# A minibinder against a Sphingobacteriaceae glutamine cyclotransferase

The starting design was a 64-residue minibinder with four strands, modelled against glutamine cyclotransferase from Sphingobacteriaceae. Every structure and binding effect described here came from computation, not experiment.

Target sequence: MPTTASTKGGGYLDPPPGVPADGQSKLVRTNLQTGKILQQKMIDPKVFAEGIAVIGDKIMMLTWKEKIGYVFDRKTFELKNTFNNNVGVEGWGVTYDGNKLYMDDSTNRIWFLNKDTYQQTGYIDVYDDKGPVNEINELEYIDGKLYANVYNTDNILVIDPKTGAVLQRADMSSLYPKSQRNTEADVLNGIAYDKATKRIFVTGKKWNKLFQVSFSKK

Starting design: MRRRRVRVRADEWPPVGVENVQGFAVDDDGFLIAVVLDDEPVPESLVRSLGRRRAVVLADVDDE

Here is the predicted structure of the unmutated complex.
Amino acid sequence: MPTTASTKGGGYLDPPPGVPADGQSKLVRTNLQTGKILQQKMIDPKVFAEGIAVIGDKIMMLTWKEKIGYVFDRKTFELKNTFNNNVGVEGWGVTYDGNKLYMDDSTNRIWFLNKDTYQQTGYIDVYDDKGPVNEINELEYIDGKLYANVYNTDNILVIDPKTGAVLQRADMSSLYPKSQRNTEADVLNGIAYDKATKRIFVTGKKWNKLFQVSFSKK
Amino acid sequence: MRRRRVRVRADEWPPVGVENVQGFAVDDDGFLIAVVLDDEPVPESLVRSLGRRRAVVLADVDDE
């Protein structure tokens, strides 16, 4: 909640020195089976980190409004480079299909990015039988389809990456019912695919649980 | 802001959860890579096991 007095001053500036920054994002590696944090790196407190994609030995990371992307070495977390991210309204979700990147930006558009330069090469617009579907957020490429959260809903969409058509919808409302959630839990968000084991993991913002799920057509 | 709840991951493997996940992936070596907001560490004594894997049903768009 942006309740700071900084919005009153006409321009937004960095917090004063010595004040905890609200941009304390960090990159972590955990052992999936035990949950132990094996490695971490603090992200510049002046940016708000968003989605990541693993591209071989690199991790590409979006930022929310800062129009800059970060590229880290996957094993050491060393910052290798940054790039200007001039596409999209914001930076939200990103995924990699082995050839190109898909990035969404809060709208119904999913941008295609080159895997080496991270520059825009095209896009699709997401739609269903009622028209455009906005607020596409977390994004994961799984077996030839894009799986996506729709922000502030309990839905995961299955999207044709060639056309943008929504093919299926999963109602996740029974996965972690709000009455069972920890107090600070927020919206459903977060899809990860372990290609080697074909396992799919889902979570939500500030959830205290991570779920292994499988999807089957009804 | 303090987050003291034990986080439980994956139904069959109760890893420590990731609070306020912003980015989320499994790498080719099977590690969970995430971008999170920095927060107070969860004590290991509060980790608990998860239940079973959950199945989710996809519905064709026309069925919605």
């Amino acid at each position: 909640m942006p309740t700071t007095a900084s919005t009153k001053g006409g321009g937004y500036l960095d917090p004063p020195p010595g004040v905890p920054a609200d941009g304390q994002s960090k990159l972590v590696r955990t052992n999936l089976q035990t949950g132990k944090i094996l490695q971490q790196k603090m992200i510049d407190p002046k940016v708000f980190a968003e989605g990541i994609a693993v591209i071989g030995d690199k991790i590409m990371m979006l930022t929310w409004k800062e129009k800059i992307g970060y590229v880290f070495d996957r094993k050491t977390f060393e910052l290798k480079n940054t790039f200007n991210n001039n596409v999209g309204v914001e930076g939200w979700g990103v995924t990699y299909d082995g050839n190109k990147l898909y990035m969404d930006d809060s709208t119904n558009r999913i941008w295609f990015l080159n895997k080496d330069t991270y520059q825009q090469t095209g896009y699709i617009d997401v739609y269903d039988d009622k028209g455009p579907v906005n607020e596409i957020n977390e994004l994961e490429y799984i077996d030839g389809k894009l799986y996506a959260n729709v922000y502030n809903t309990d839905n995961i969409l299955v999207i044709d990456p060639k056309t943008g058509a929504v093919l299926q919808r999963a109602d996740m409302s029974s996965l972690y019912p709000k009455s069972q959630r920890n107090t600070e839990a927020d919206v459903l968000n977060g899809i990860a695919y372990d290609k080697a084991t074909k396992r799919i993991f889902v979570t939500g913002k500030k959830w205290n649980k991570l779920f292994q799920v499988s999807f089957s057509k009804k | 802001m303090r987050r003291r709840r034990v986080r439980v991951r994956a139904d069959e493997w109760p890893p420590v959860g990731v609070e306020n996940v912003q980015g989320f992936a499994v790498d080719d070596d099977g590690f969970l890579i995430a971008v999170v907001l920095d927060d107070e560490p969860v004590p290991e004594s509060l980790v608990r096991s998860l239940g079973r894997r959950r199945a989710v049903v996809l519905a064709d768009v026309d069925d919605e």

The binder's third strand ran alongside target K26, V28 and T30, joined to them by backbone hydrogen bonds. Its second strand laid F24 and V26 against the target surface around A192 and F201, while binder D27 and D29 formed salt bridges with target R74. Each step modified the best design so far and was compared with it.

## The second and fourth strands

Step 1, D27->M, was predicted to destabilize the complex. The binder's aspartate had rested against target V54 and paired with R74, whereas the methionine variant could not be placed reliably. Losing the negative charge beside that arginine was a likely cause, and D27 stayed.

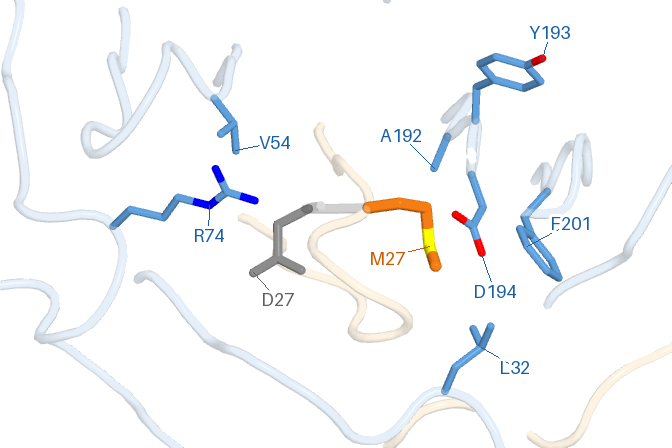
D27->M near target V54, R74 and F201, with the old side chain in gray, the new one in orange and target residues in blue. Throughout, dashed lines are the polar contacts of just the one model drawn; the description keeps to bonds found in a majority of the models.

With V26->I in step 2, predicted binding was essentially unchanged. Isoleucine kept the valine's contacts with target Y193, D194 and F201 and also reached A192, while binder Q22 lost its hydrogen bond to target K205. The site seemed to accept either branched hydrophobic residue, and valine was retained.

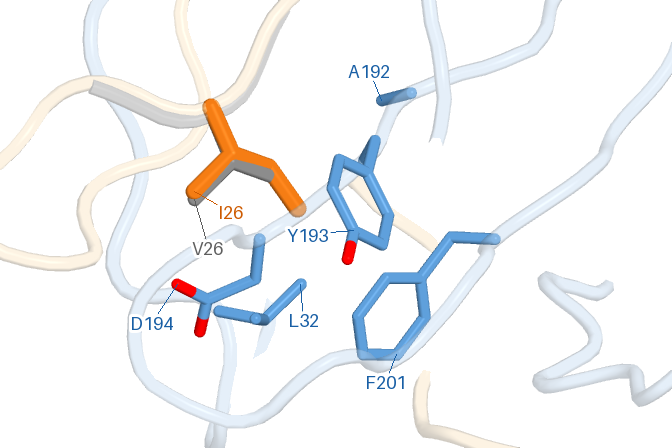
V26->I beside target A192, Y193, D194 and F201.

The R54->M variant of step 3 was predicted to bind more weakly and was dropped. Binder R54, on the fourth strand, had made no consistent contact with the target, yet the variant had no dependable binding pose. The contacts did not explain this result.

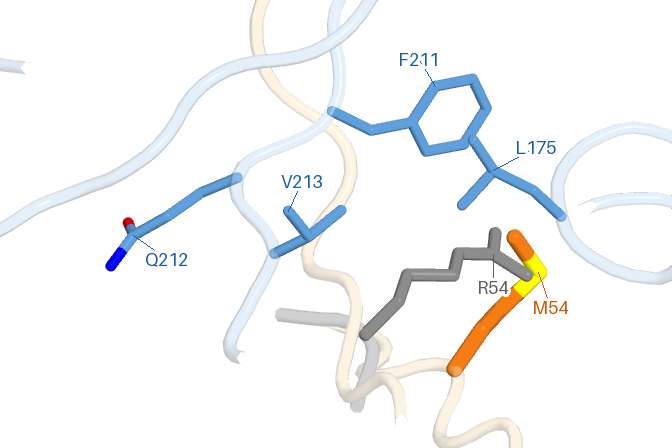
R54->M with target L175, F211, Q212 and V213.

Step 4 combined L37->R with A59->I, and the pair was predicted to stabilize the complex. Binder L37 had lain against target F48. Arginine kept that contact, extended to Q24, and hydrogen-bonded to S25 and the backbone of G23, as suits a long side chain with a polar tip. Binder A59 had only grazed target R169, whereas isoleucine settled against the nonpolar M172 and F215.

The pose also shifted. Binder D60 gained backbone pairing with target D171, despite their like charges, and binder M1 gained a backbone hydrogen bond to target D129. The binder's Q22 and D38 lost contacts with target K205 and M42, respectively. Both substitutions were carried forward, though neither could be credited alone.

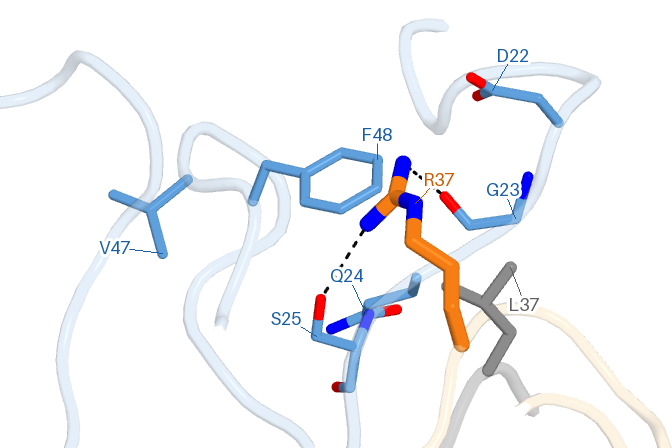
L37->R among target G23, Q24, S25 and F48.

## The first strand and strand pairing

In step 5, E12->Y was predicted to weaken binding. Both side chains lay against target K209 and F211, but only glutamate could form the salt bridge with K209. Binder R37 picked up contacts with target D22 and S25, which apparently did not make up for the lost charge pair. E12 was kept.

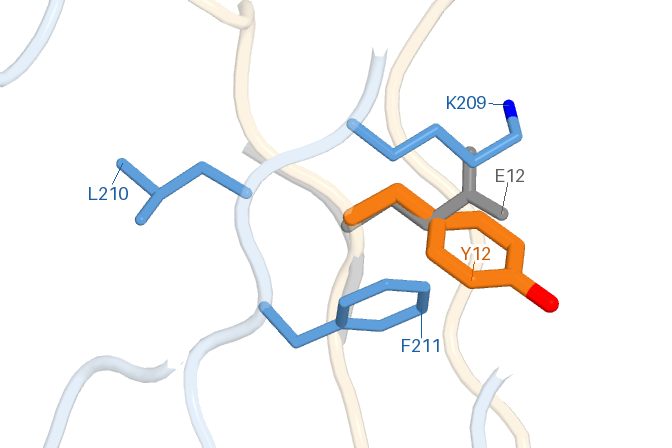
E12->Y next to target K209 and F211.

Step 6 introduced R9->F and V61->Q, which together were predicted to destabilize the complex severely. Binder R9 had paired through its backbone with target S214, and binder V61 had nestled against target Q168 and A170. The variant had no trustworthy pose and was discarded. Removing a charge from one strand or a strand-favoring valine from the other could have been responsible, but the effects could not be separated.

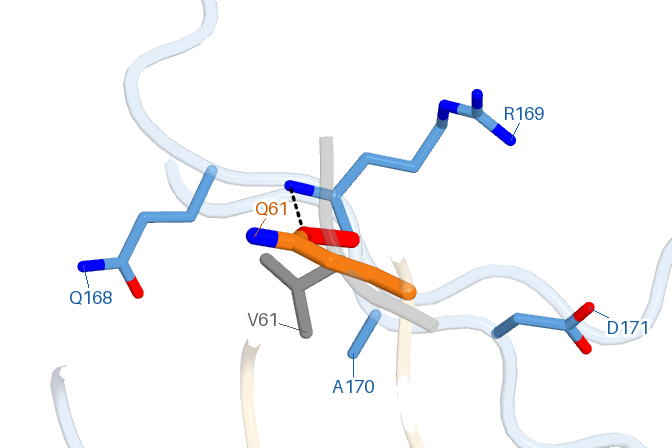
V61->Q beside target Q168, R169 and A170.

Much weaker binding was predicted for L32->Q in step 7. The binder's L32 had shared backbone hydrogen bonding with target T30 and pressed against the target's own L32. With glutamine, the binder could not be positioned with confidence. Glutamine can make the same backbone bonds, so the loss of leucine-to-leucine packing was the more plausible cause, and leucine remained.

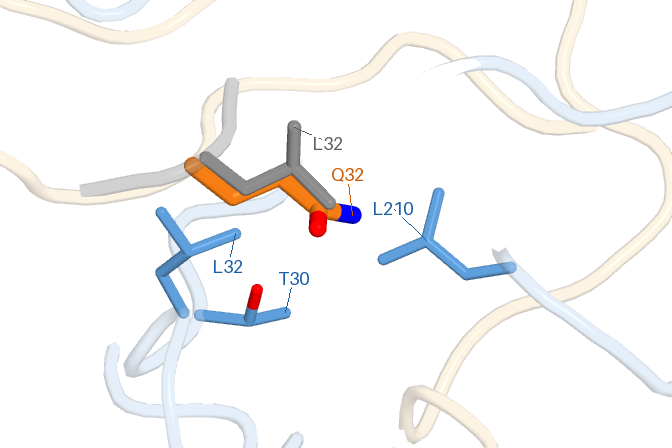
Binder L32->Q near target T30, L32 and L210.

## The central strands and neighboring loops

Step 8, N20->S, gave a design predicted to bind more weakly. The binder's asparagine had leaned on target K206, which the shorter serine scarcely reached. Elsewhere, binder D27 gained a salt bridge with target R29, and binder M1 stopped packing against target D129. The loop may have needed the longer side chain, and N20 was retained.

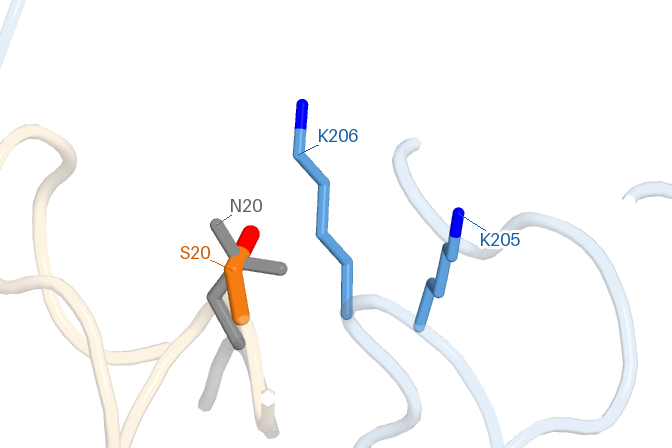
N20->S beside target K205 and K206.

F24->Y, in step 9, was predicted to destabilize the complex greatly. The binder's phenylalanine had sat in a largely nonpolar pocket formed by target G190, I191, A192, F201, T203 and L210. Tyrosine adds only a hydroxyl, yet no reliable pose emerged. The pocket probably lacked the room or the hydrogen-bonding partner for that group, so F24 stayed.

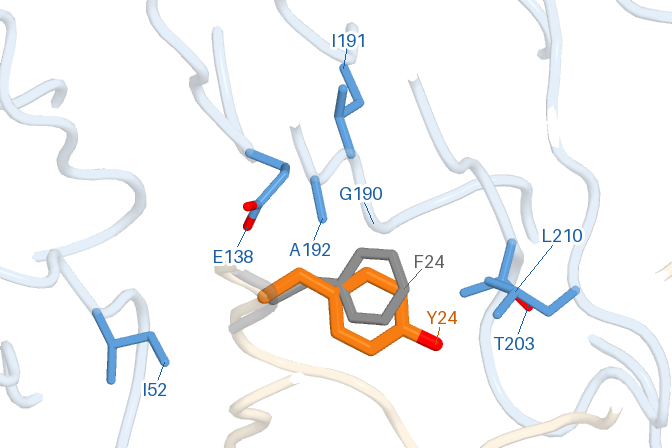
F24->Y among target G190, I191, A192, T203 and L210.

Step 10 tested R37->A, and predicted binding fell sharply. Alanine was too short to reproduce the arginine's packing on target Q24 and F48 or its hydrogen bonds to G23 and S25, and the pose became uncertain. R37 was kept. Because alanine also lacked the bulk of the original leucine, this supported a substantial side chain here without showing how much of the gain in step 4 came from arginine.

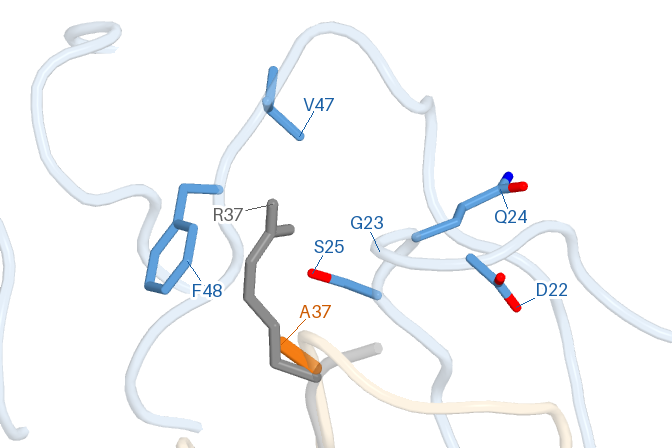
R37->A near target G23, Q24, S25 and F48.

The D38->L variant of step 11 was predicted to bind far more weakly and was set aside. Binder D38 had paired its backbone with target Q24 and hydrogen-bonded to the backbone of target G23, although it lay near the similarly charged target D22. Leucine removed that charge but left no credible pose. The aspartate's hydrogen bonding, or its influence on the loop's shape, probably outweighed any repulsion.

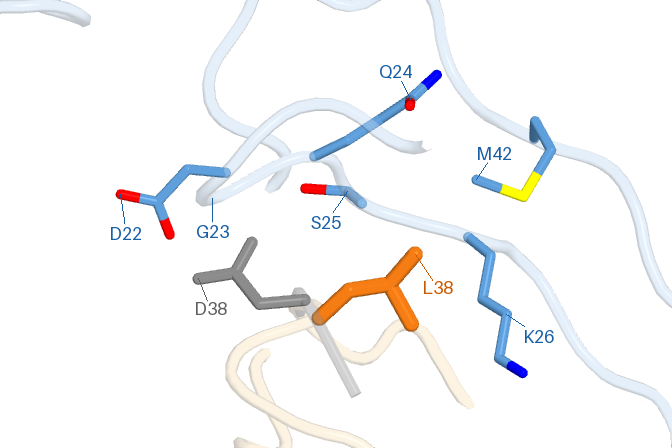
D38->L beside target D22, G23, Q24 and K26.

## The chain ends

In step 12, M1->P was predicted to destabilize the complex. Binder M1 had contacted target D129 and V166 and made a backbone hydrogen bond to D129. Proline only brushed D129, likely because its compact ring had less reach and constrained the backbone. Binder V21 gained contact with target T203, while binder V61 lost contact with target A170. Methionine was retained.

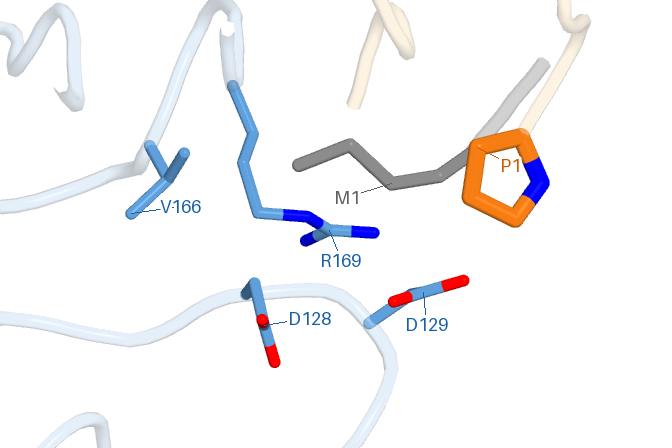
M1->P near target D129 and V166.

At the other end of the chain, E64->F in step 13 was predicted to stabilize the complex. Binder E64 had touched only target L167. Phenylalanine preserved the backbone pairing with that residue and spread its packing across D128, D129, V166, Q168 and R169 as well. The ring offered a broad surface, and removing a negative charge near the target's aspartates may also have helped.

Binder I33 gained contact with target F77, while binder M1 lost its contacts with target D129, suggesting that those were dispensable once phenylalanine occupied the area. F64 was carried forward.

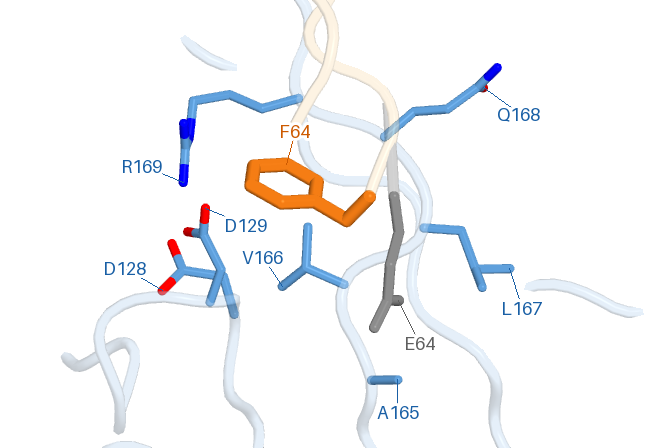
E64->F against target D128, D129, V166, L167, Q168 and R169.

## Positions along the first and second strands

Step 14, D11->Y, left the predicted stability of the complex about the same. Both binder residues paired with target Q212 through the backbone, and the ring added no packing. Side-chain identity seemed to matter little here, and D11 stayed.

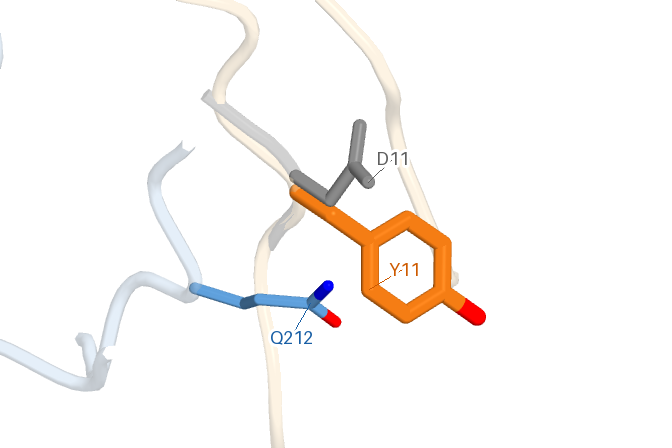
D11->Y beside target Q212.

With G23->S in step 15, the design was predicted to bind more tightly. The binder's glycine had made only glancing contact with target E50, G51, I52 and E138. Serine fitted against G51 and hydrogen-bonded to E138 and the backbone of I52, suggesting that a small hydroxyl-bearing side chain could satisfy polar groups that glycine left unused.

Binder V36 also gained packing on target V28. The binder's V21, Q22 and A25 lost contacts with target N189, E50 and I52, respectively, but the balance was favorable and S23 was adopted.

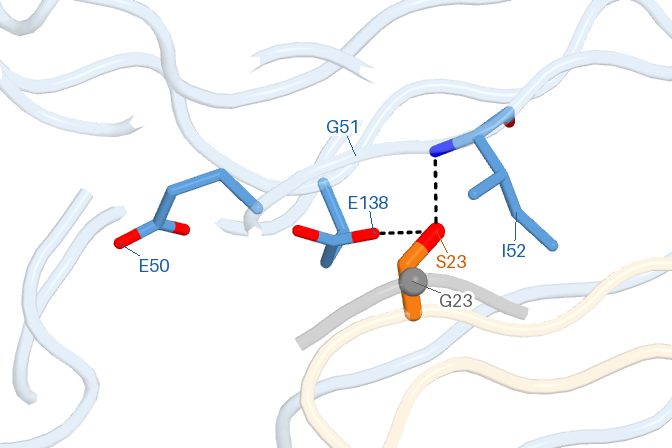
G23->S among target E50, G51, I52 and E138.

## What this target wants from a binder

The best design overall carried G23->S, L37->R, A59->I and E64->F. It had a confidently modelled interface and was predicted to bind far more tightly than the starting design.

Final design: MRRRRVRVRADEWPPVGVENVQSFAVDDDGFLIAVVRDDEPVPESLVRSLGRRRAVVLIDVDDF

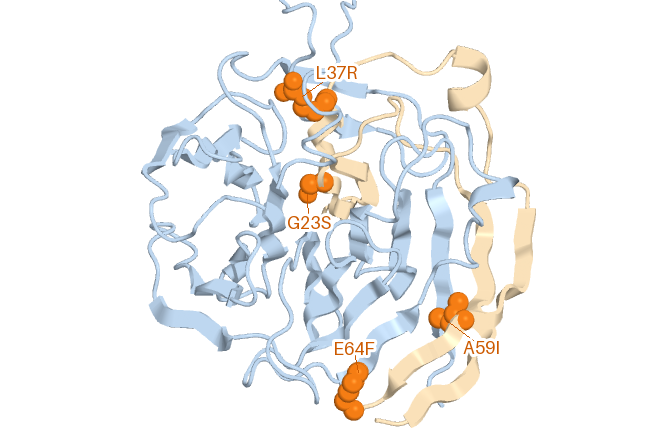
The final complex, with the target in pale blue, the binder in pale orange and the side chains that differ from the start as orange spheres.

The predictions favored a binder whose first, third and fourth strands paired with the target backbone, supported by well-fitted hydrophobic side chains. These were phenylalanine at binder position 24 in the pocket around target A192, leucine at 32 against target L32, and phenylalanine at 64 near target V166 and L167. Isoleucine at 59, against target M172 and F215, was favored jointly with R37. Position 26 accepted valine or isoleucine, and position 11 aspartate or tyrosine.

The favored polar residues had specific partners. Binder E12 and D27 supplied negative charges for target K209 and R74, binder S23 bonded to target I52 and E138, and binder R37 and D38 engaged the target's G23 to S25 stretch.

The predictions argued against adding polarity at binder positions 24 and 32, placing uncharged residues at 12, 27 and 38, shortening the side chains at 20 and 37, or putting proline at 1. They also disfavored the combination of F9 and Q61, and methionine in place of R54, even though that arginine had no steady contact with the target.